The site on this Fulvivirga 7,8-dihydroneopterin aldolase poses a mixed chemical problem: a strand offers backbone hydrogen bonds among aromatic side chains, with polar loops and a lysine-bearing helix nearby. The binder is a nanobody, and both chains are numbered sequentially. Nothing here is assayed; every structure and every effect on binding is a model's prediction.

Target sequence: MGKITLEGLAFYSYHGYHAVERENGNHFELNITVDTDFSDAAENDDLAKTVDYEKLYAIAKTEMANTSKLLEHVVNNIGKRILKEEGVNEVEVSLSKFNPPINGECKRATVSMKFRH

Starting nanobody: DVQLVESGGGLVQAGGSLRLSCAASGFTFSKYNMYWGRQAPGKGREWVSGIFLNRGFTAYASSVKGRFTISRDNAKNTLYLQMNNLKPEDTALYYCAKELEKGAVALGELDNAYWGQGTQVTVSS

Folding the sequences together gives this model.
Amino acid sequence: MGKITLEGLAFYSYHGYHAVERENGNHFELNITVDTDFSDAAENDDLAKTVDYEKLYAIAKTEMANTSKLLEHVVNNIGKRILKEEGVNEVEVSLSKFNPPINGECKRATVSMKFRH
Amino acid sequence: DVQLVESGGGLVQAGGSLRLSCAASGFTFSKYNMYWGRQAPGKGREWVSGIFLNRGFTAYASSVKGRFTISRDNAKNTLYLQMNNLKPEDTALYYCAKELEKGAVALGELDNAYWGQGTQVTVSS
Repeated sequence: MGKITLEGLAFYSYHGYHAVERENGNHFELNITVDTDFSDAAENDDLAKTVDYEKLYAIAKTEMANTSKLLEHVVNNIGKRILKEEGVNEVEVSLSKFNPPINGECKRATVSMKFRH
Repeated sequence: DVQLVESGGGLVQAGGSLRLSCAASGFTFSKYNMYWGRQAPGKGREWVSGIFLNRGFTAYASSVKGRFTISRDNAKNTLYLQMNNLKPEDTALYYCAKELEKGAVALGELDNAYWGQGTQVTVSS
């Protein structure tokens, strides 16, 4: 059982609970890790025998384009969609919003979830 | 009738500098994220830099980070790209771009944008 990680996926998106956030947008970072058995792909140099991280990225792009109020909703949608991909046993999704609009200095707010069958 | 008119391109020696300008009209300039992209001979169009509404956040392609600086003057409806320490591989047609719809932009991708006509930058060795 191996892991495939896309780390530091950068987006400018409009997720946010406050209307001004959905108007102006914000910088986000998304991290995705899948657990999968890629032993055949590793032995035979065969993309068809592993989880294609370009497909993970395509799923992430699609879901990040759907503006949501809650980061939890975005993470839930990404994780559930990736879990449906062939060969995916477990997914961890982490989404950070930089400089969140709170009273105080904060570099980022992060929501993380794990998904398994 | 969105119009984006780029200028400031030209021929420059390696190590030199240029400042590109993009005059924008036909929309409320201050309300949109703005980008620069480029297309080198024989290559597809590449995202170069963006300047964003939230706190003036800026982002750069790794190939230009530290050498290029994006800025905007909302009073003049003008987007800028200061290009320093130019290299022959920076030779390209440079495009100004306007965000079309507020959805999501993967940093480093060129979808969902309106593009200008471009200005040529040629860096000699």

At the start, the binder's CDR3 pairs backbone to backbone with the target strand, while CDR2 gathers around target Tyr12. Each mutant is built on, and compared with, the best design so far, called the incumbent. Substitutions are always in the binder.

## Mutant 1

Glycine in place of Phe52, with valine in place of Leu107, is predicted to hurt binding badly. In the incumbent, Phe52 rests against target Tyr12, and Leu107 against target Ala10 and Phe11. Lost hydrophobic contact is a plausible cause, but the mutant cannot be placed reliably, and neither substitution is isolated.

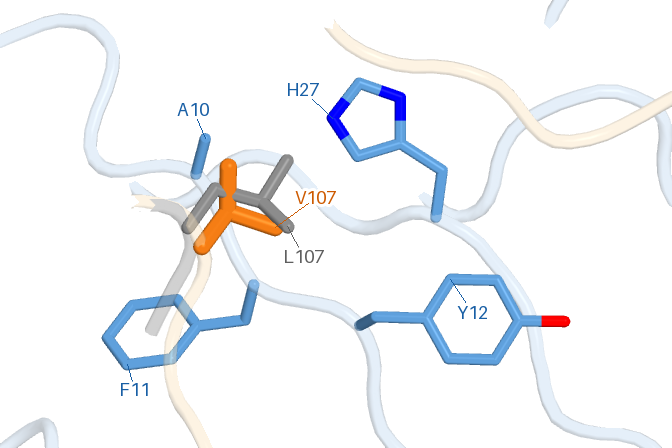
Valine (orange) in place of Leu107 (gray), with target Ala10, Phe11, Tyr12 and His27 in blue. Here and below, any dashes link polar atoms that lie close in one sampled model; the text follows the consensus of the predictions, so the two can differ.

## Mutant 2

Phenylalanine in place of Leu107 is computed to be neutral for binding. The backbone hydrogen bond to target Ala10 survives, while the side chain trades target Phe11 for His27. The position seems to accept another hydrophobic shape without benefit, and leucine stays.

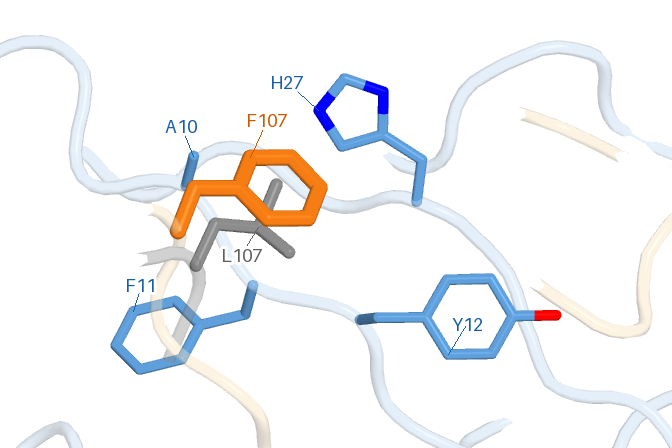
Phenylalanine in place of Leu107, near target Ala10, Phe11 and His27.

## Mutant 3

With arginine in place of Lys102, affinity in silico is on par with the incumbent's. Either long, basic side chain lies along target Tyr14 and hydrogen-bonds to the backbone of target Glu23, which probably explains the tie. Lysine stays.

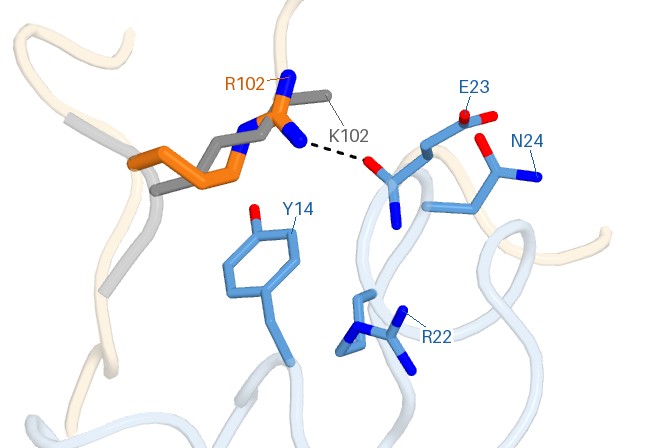
Arginine in place of Lys102, near target Tyr14 and Glu23.

## Mutant 4

When glutamine is introduced in place of Asn33, leucine in place of Phe57 and arginine in place of Glu99, the modelled complex is far weaker. The incumbent's Asn33 and Glu99 hydrogen-bond to target Tyr14, and its Phe57 touches target Tyr12 and His27. No trustworthy pose emerges to show which disruption matters.

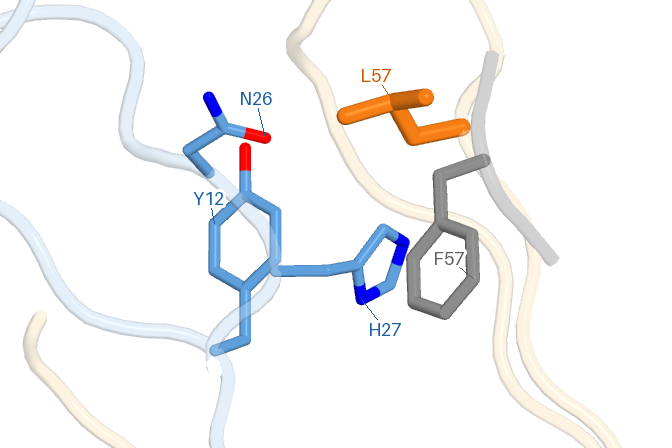
Leucine in place of Phe57, near target Tyr12, Asn26 and His27.

## Mutant 5

The binder with leucine in place of Arg55, isoleucine in place of Lys102 and tyrosine in place of Gly103 is a comparable predicted hit to the incumbent, which stands. Contact with target Asn99 goes, as do hydrogen bonds to target Glu23 and Tyr14, though Ile102 still meets the Tyr14 ring. Those contacts may be dispensable, or their loss offset.

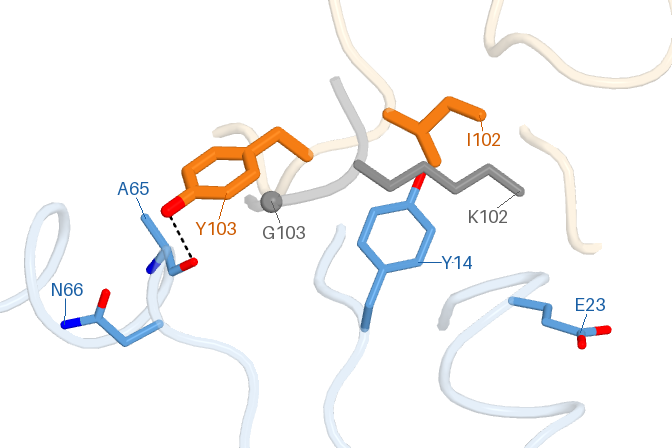
Tyrosine in place of Gly103 and isoleucine in place of Lys102, near target Tyr14, Glu23 and Ala65.

## Mutant 6

With tyrosine in place of Phe52, the binder is expected to bind as before. Either ring sits against target Tyr12, and the added hydroxyl finds no hydrogen-bond partner on the target. Phenylalanine stays.

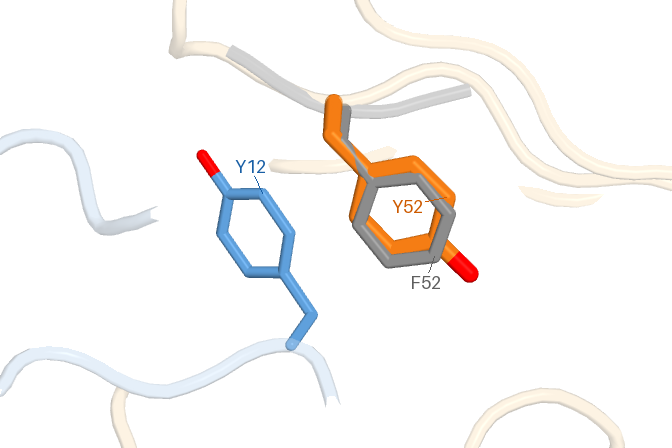
Tyrosine in place of Phe52, beside target Tyr12.

## Mutant 7

Glycine in place of Ala104 is predicted to help binding greatly. Alanine leans on Met64 and Ala65 of the target helix, whereas glycine only grazes target Tyr12, Ser13 and Tyr14, so contacts alone do not explain the gain. Perhaps losing the methyl group lets CDR3 settle more comfortably along the strand. This mutant becomes the incumbent.

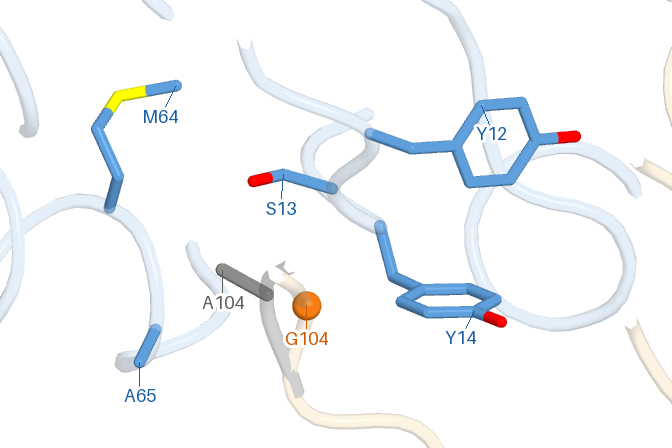
Glycine in place of Ala104, near target Tyr12, Ser13, Tyr14, Met64 and Ala65.

## Mutant 8

Aspartate in place of Gly103, with alanine in place of Gly104, is computed to be unfavorable for binding. Residue 103 merely skims the target in either form, while alanine restores contact with target Met64 and Ala65. The previous mutant makes the methyl group the likely culprit, though aspartate's share is unknown.

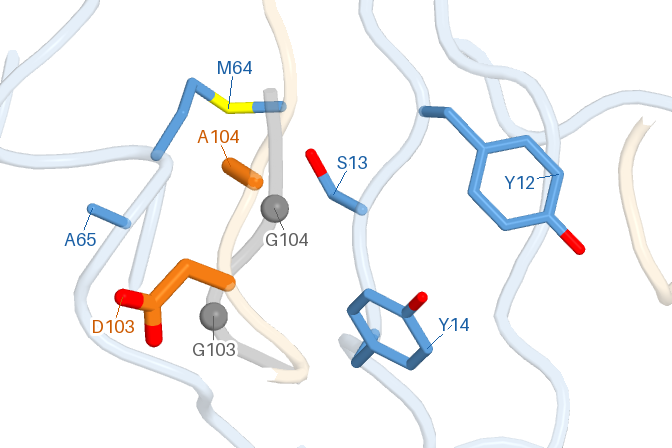
Aspartate in place of Gly103 and alanine in place of Gly104, near target Ser13, Met64 and Ala65.

## Mutant 9

With arginine in place of Glu109 and phenylalanine in place of Asp111, affinity in silico declines relative to the incumbent. The original carboxylates form salt bridges with target Lys61, and Glu109 also hydrogen-bonds to target Tyr57. These links vanish, and a positive charge near the lysine may be unwelcome.

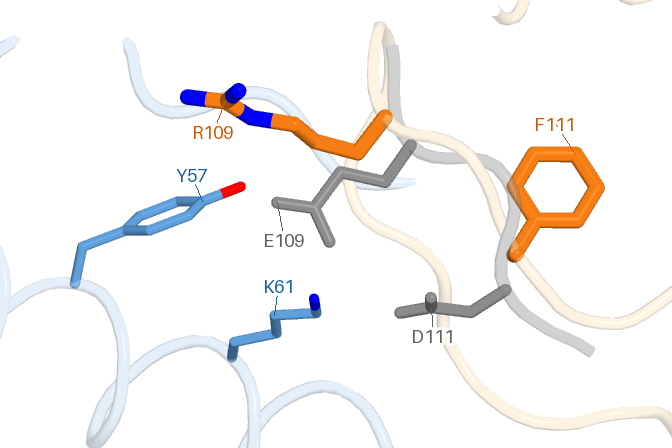
Arginine in place of Glu109 and phenylalanine in place of Asp111, with target Tyr57 and Lys61.

## Mutant 10

When glycine is introduced in place of both Arg55 and Glu109, and serine in place of Gly104, the modelled complex is much weaker. The new glycines give up target Asn99, Tyr57 and Lys61, and serine makes only glancing contact. The binder shifts, breaking hydrogen bonds from its Asn33 and Asn54 to target Tyr14, Tyr12 and Gly25. No single substitution can be blamed.

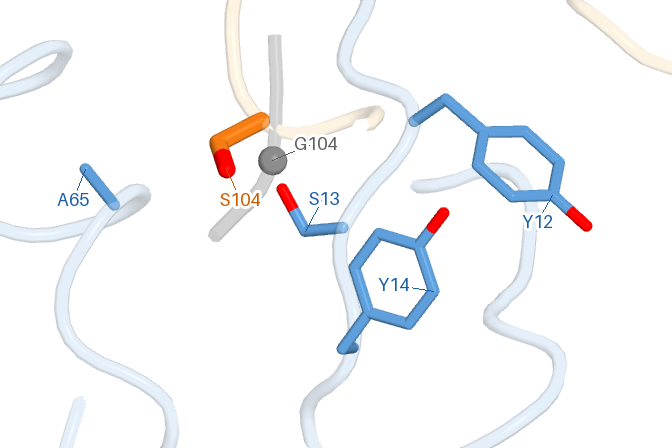
Serine in place of Gly104, near target Tyr12, Ser13, Tyr14 and Ala65.

## Mutant 11

The binder with tryptophan in place of Phe52, leucine in place of Asn54 and isoleucine in place of Val105 is a far weaker predicted hit than the incumbent. Residues 52 and 105 keep their contacts with target Tyr12. Leucine keeps asparagine's packing but loses its hydrogen bonds to target Tyr12, Gly25 and Asn26. That loss is a plausible cause, although added bulk at the other positions may contribute.

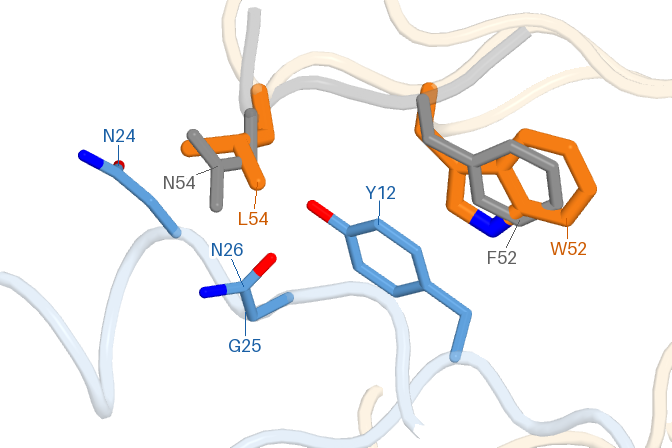
Leucine in place of Asn54 and tryptophan in place of Phe52, near target Tyr12, Gly25 and Asn26.

## Mutant 12

With tyrosine in place of Asn54 and isoleucine in place of Leu107, the binder is expected to bind more readily. Tyrosine keeps the backbone hydrogen bond to target Tyr12 and, giving up those to Gly25 and Asn26, reaches target Asn99 and bonds to its backbone. Isoleucine reproduces leucine's contacts. The pair is carried forward, with credit unresolved, despite fewer links to target Tyr57 and Lys61.

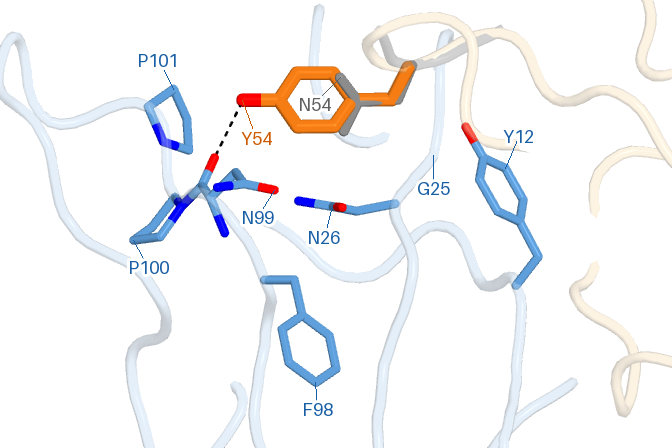
Tyrosine in place of Asn54, near target Tyr12, Asn26 and Asn99.

## Mutant 13

Aspartate in place of Glu109 is predicted to be a neutral change for binding. The shorter acid still forms the salt bridge to target Lys61, suggesting that length matters little here. The incumbent stands.

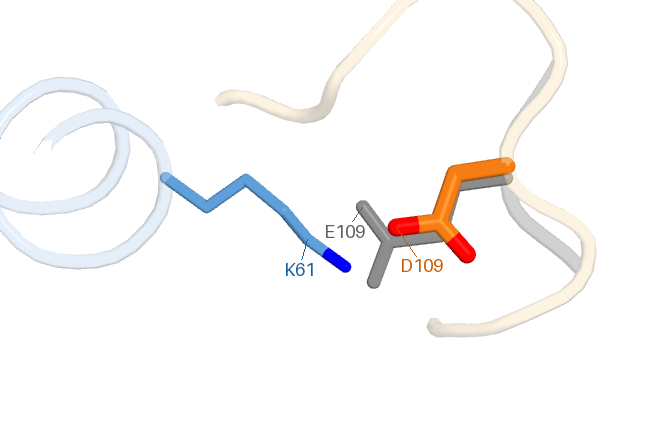
Aspartate in place of Glu109, beside target Lys61.

## Mutant 14

Proline in place of Asn33 is computed to be neutral for binding. This CDR1 residue loses its contact with target Tyr12 and its hydrogen bond to target Tyr14. New hydrogen bonds, from binder Leu53 to target Tyr12 and binder Glu109 to target Tyr57, may compensate. Asparagine stays.

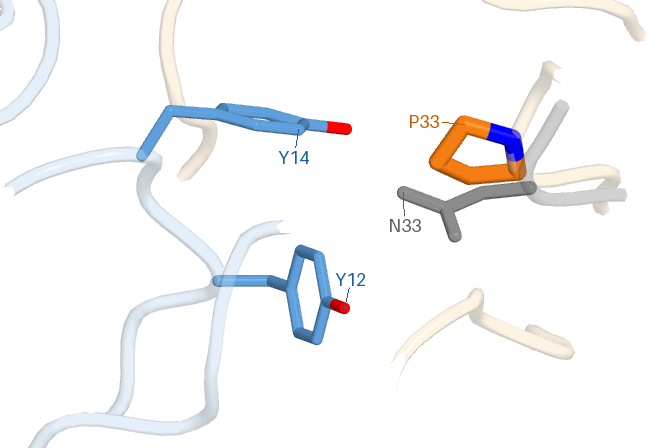
Proline in place of Asn33, near target Tyr12 and Tyr14.

## Mutant 15

With histidine in place of Phe57, affinity in silico falls below the incumbent's. Phenylalanine spans target Tyr12 and His27, but the smaller, more polar ring retains only His27. Covering Tyr12 apparently matters more than the contacts gained elsewhere.

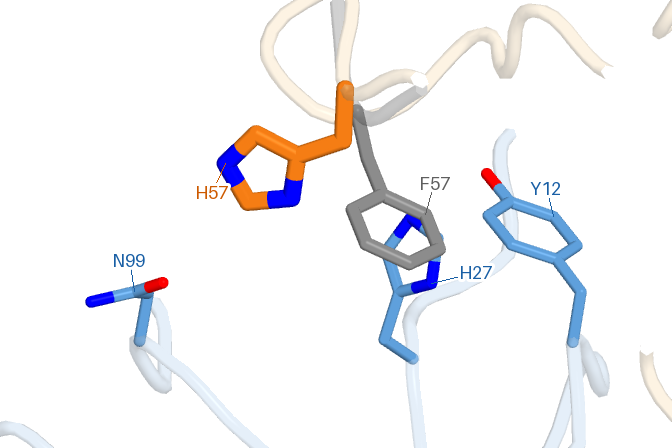
Histidine in place of Phe57, near target Tyr12, His27 and Asn99.

## Mutant 16

When serine is introduced in place of Tyr54, lysine in place of Gly103 and aspartate in place of Glu109, the modelled complex is tighter. Serine leaves target Asn99 but keeps the backbone bond to target Tyr12, nestles against that residue and hydrogen-bonds to target Asn26. Lys103 only brushes the surface, and Asp109 loses the salt bridge to target Lys61. Serine's fit may account for the gain, but it is not isolated. All three substitutions are kept.

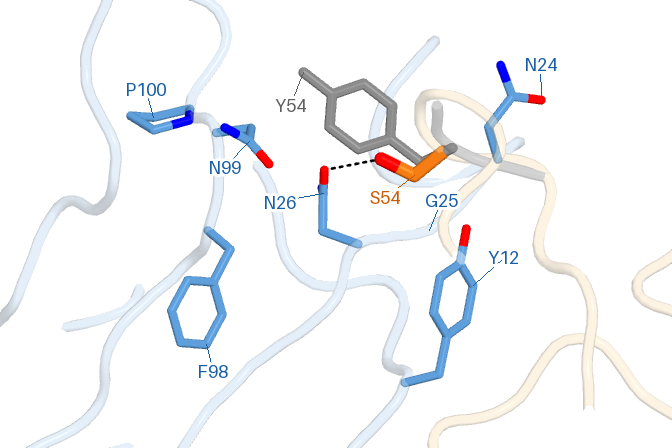
Serine in place of Tyr54, near target Tyr12, Asn26 and Asn99.

## What the target wants

Mutant 16 is the best design overall, predicted to bind far better than the start, with a confidently modelled interface. It carries Ser54, Lys103, Gly104, Ile107 and Asp109.

Final nanobody: DVQLVESGGGLVQAGGSLRLSCAASGFTFSKYNMYWGRQAPGKGREWVSGIFLSRGFTAYASSVKGRFTISRDNAKNTLYLQMNNLKPEDTALYYCAKELEKKGVAIGDLDNAYWGQGTQVTVSS

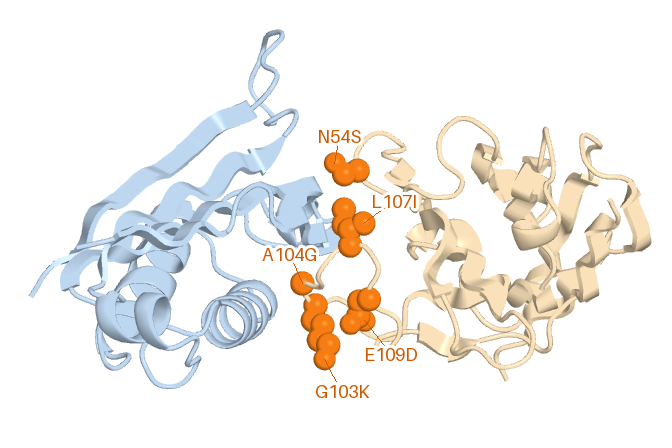
The final complex, with the target pale blue, the binder pale orange and side chains that differ from the start as orange spheres.

The predictions favor a binder whose residues 105 and 107 pair with the backbone of target Tyr12 and Ala10, with a hydrophobic side chain at 107 and glycine at 104, the clearest single gain. In CDR2, they favor phenylalanine or tyrosine at 52 and phenylalanine at 57 against target Tyr12, plus a hydrogen-bonding residue at 54. Binder positions 33, 55 and 102 appear more tolerant.

Salt bridges to target Lys61 seem optional, although every incumbent keeps acids at 109 and 111. The predictions argue against alanine at 104 and histidine at 57 and, less certainly because the substitutions come in groups, against removing the ring at 52, placing a purely hydrophobic side chain at 54 or reversing the charge at 99 or 109.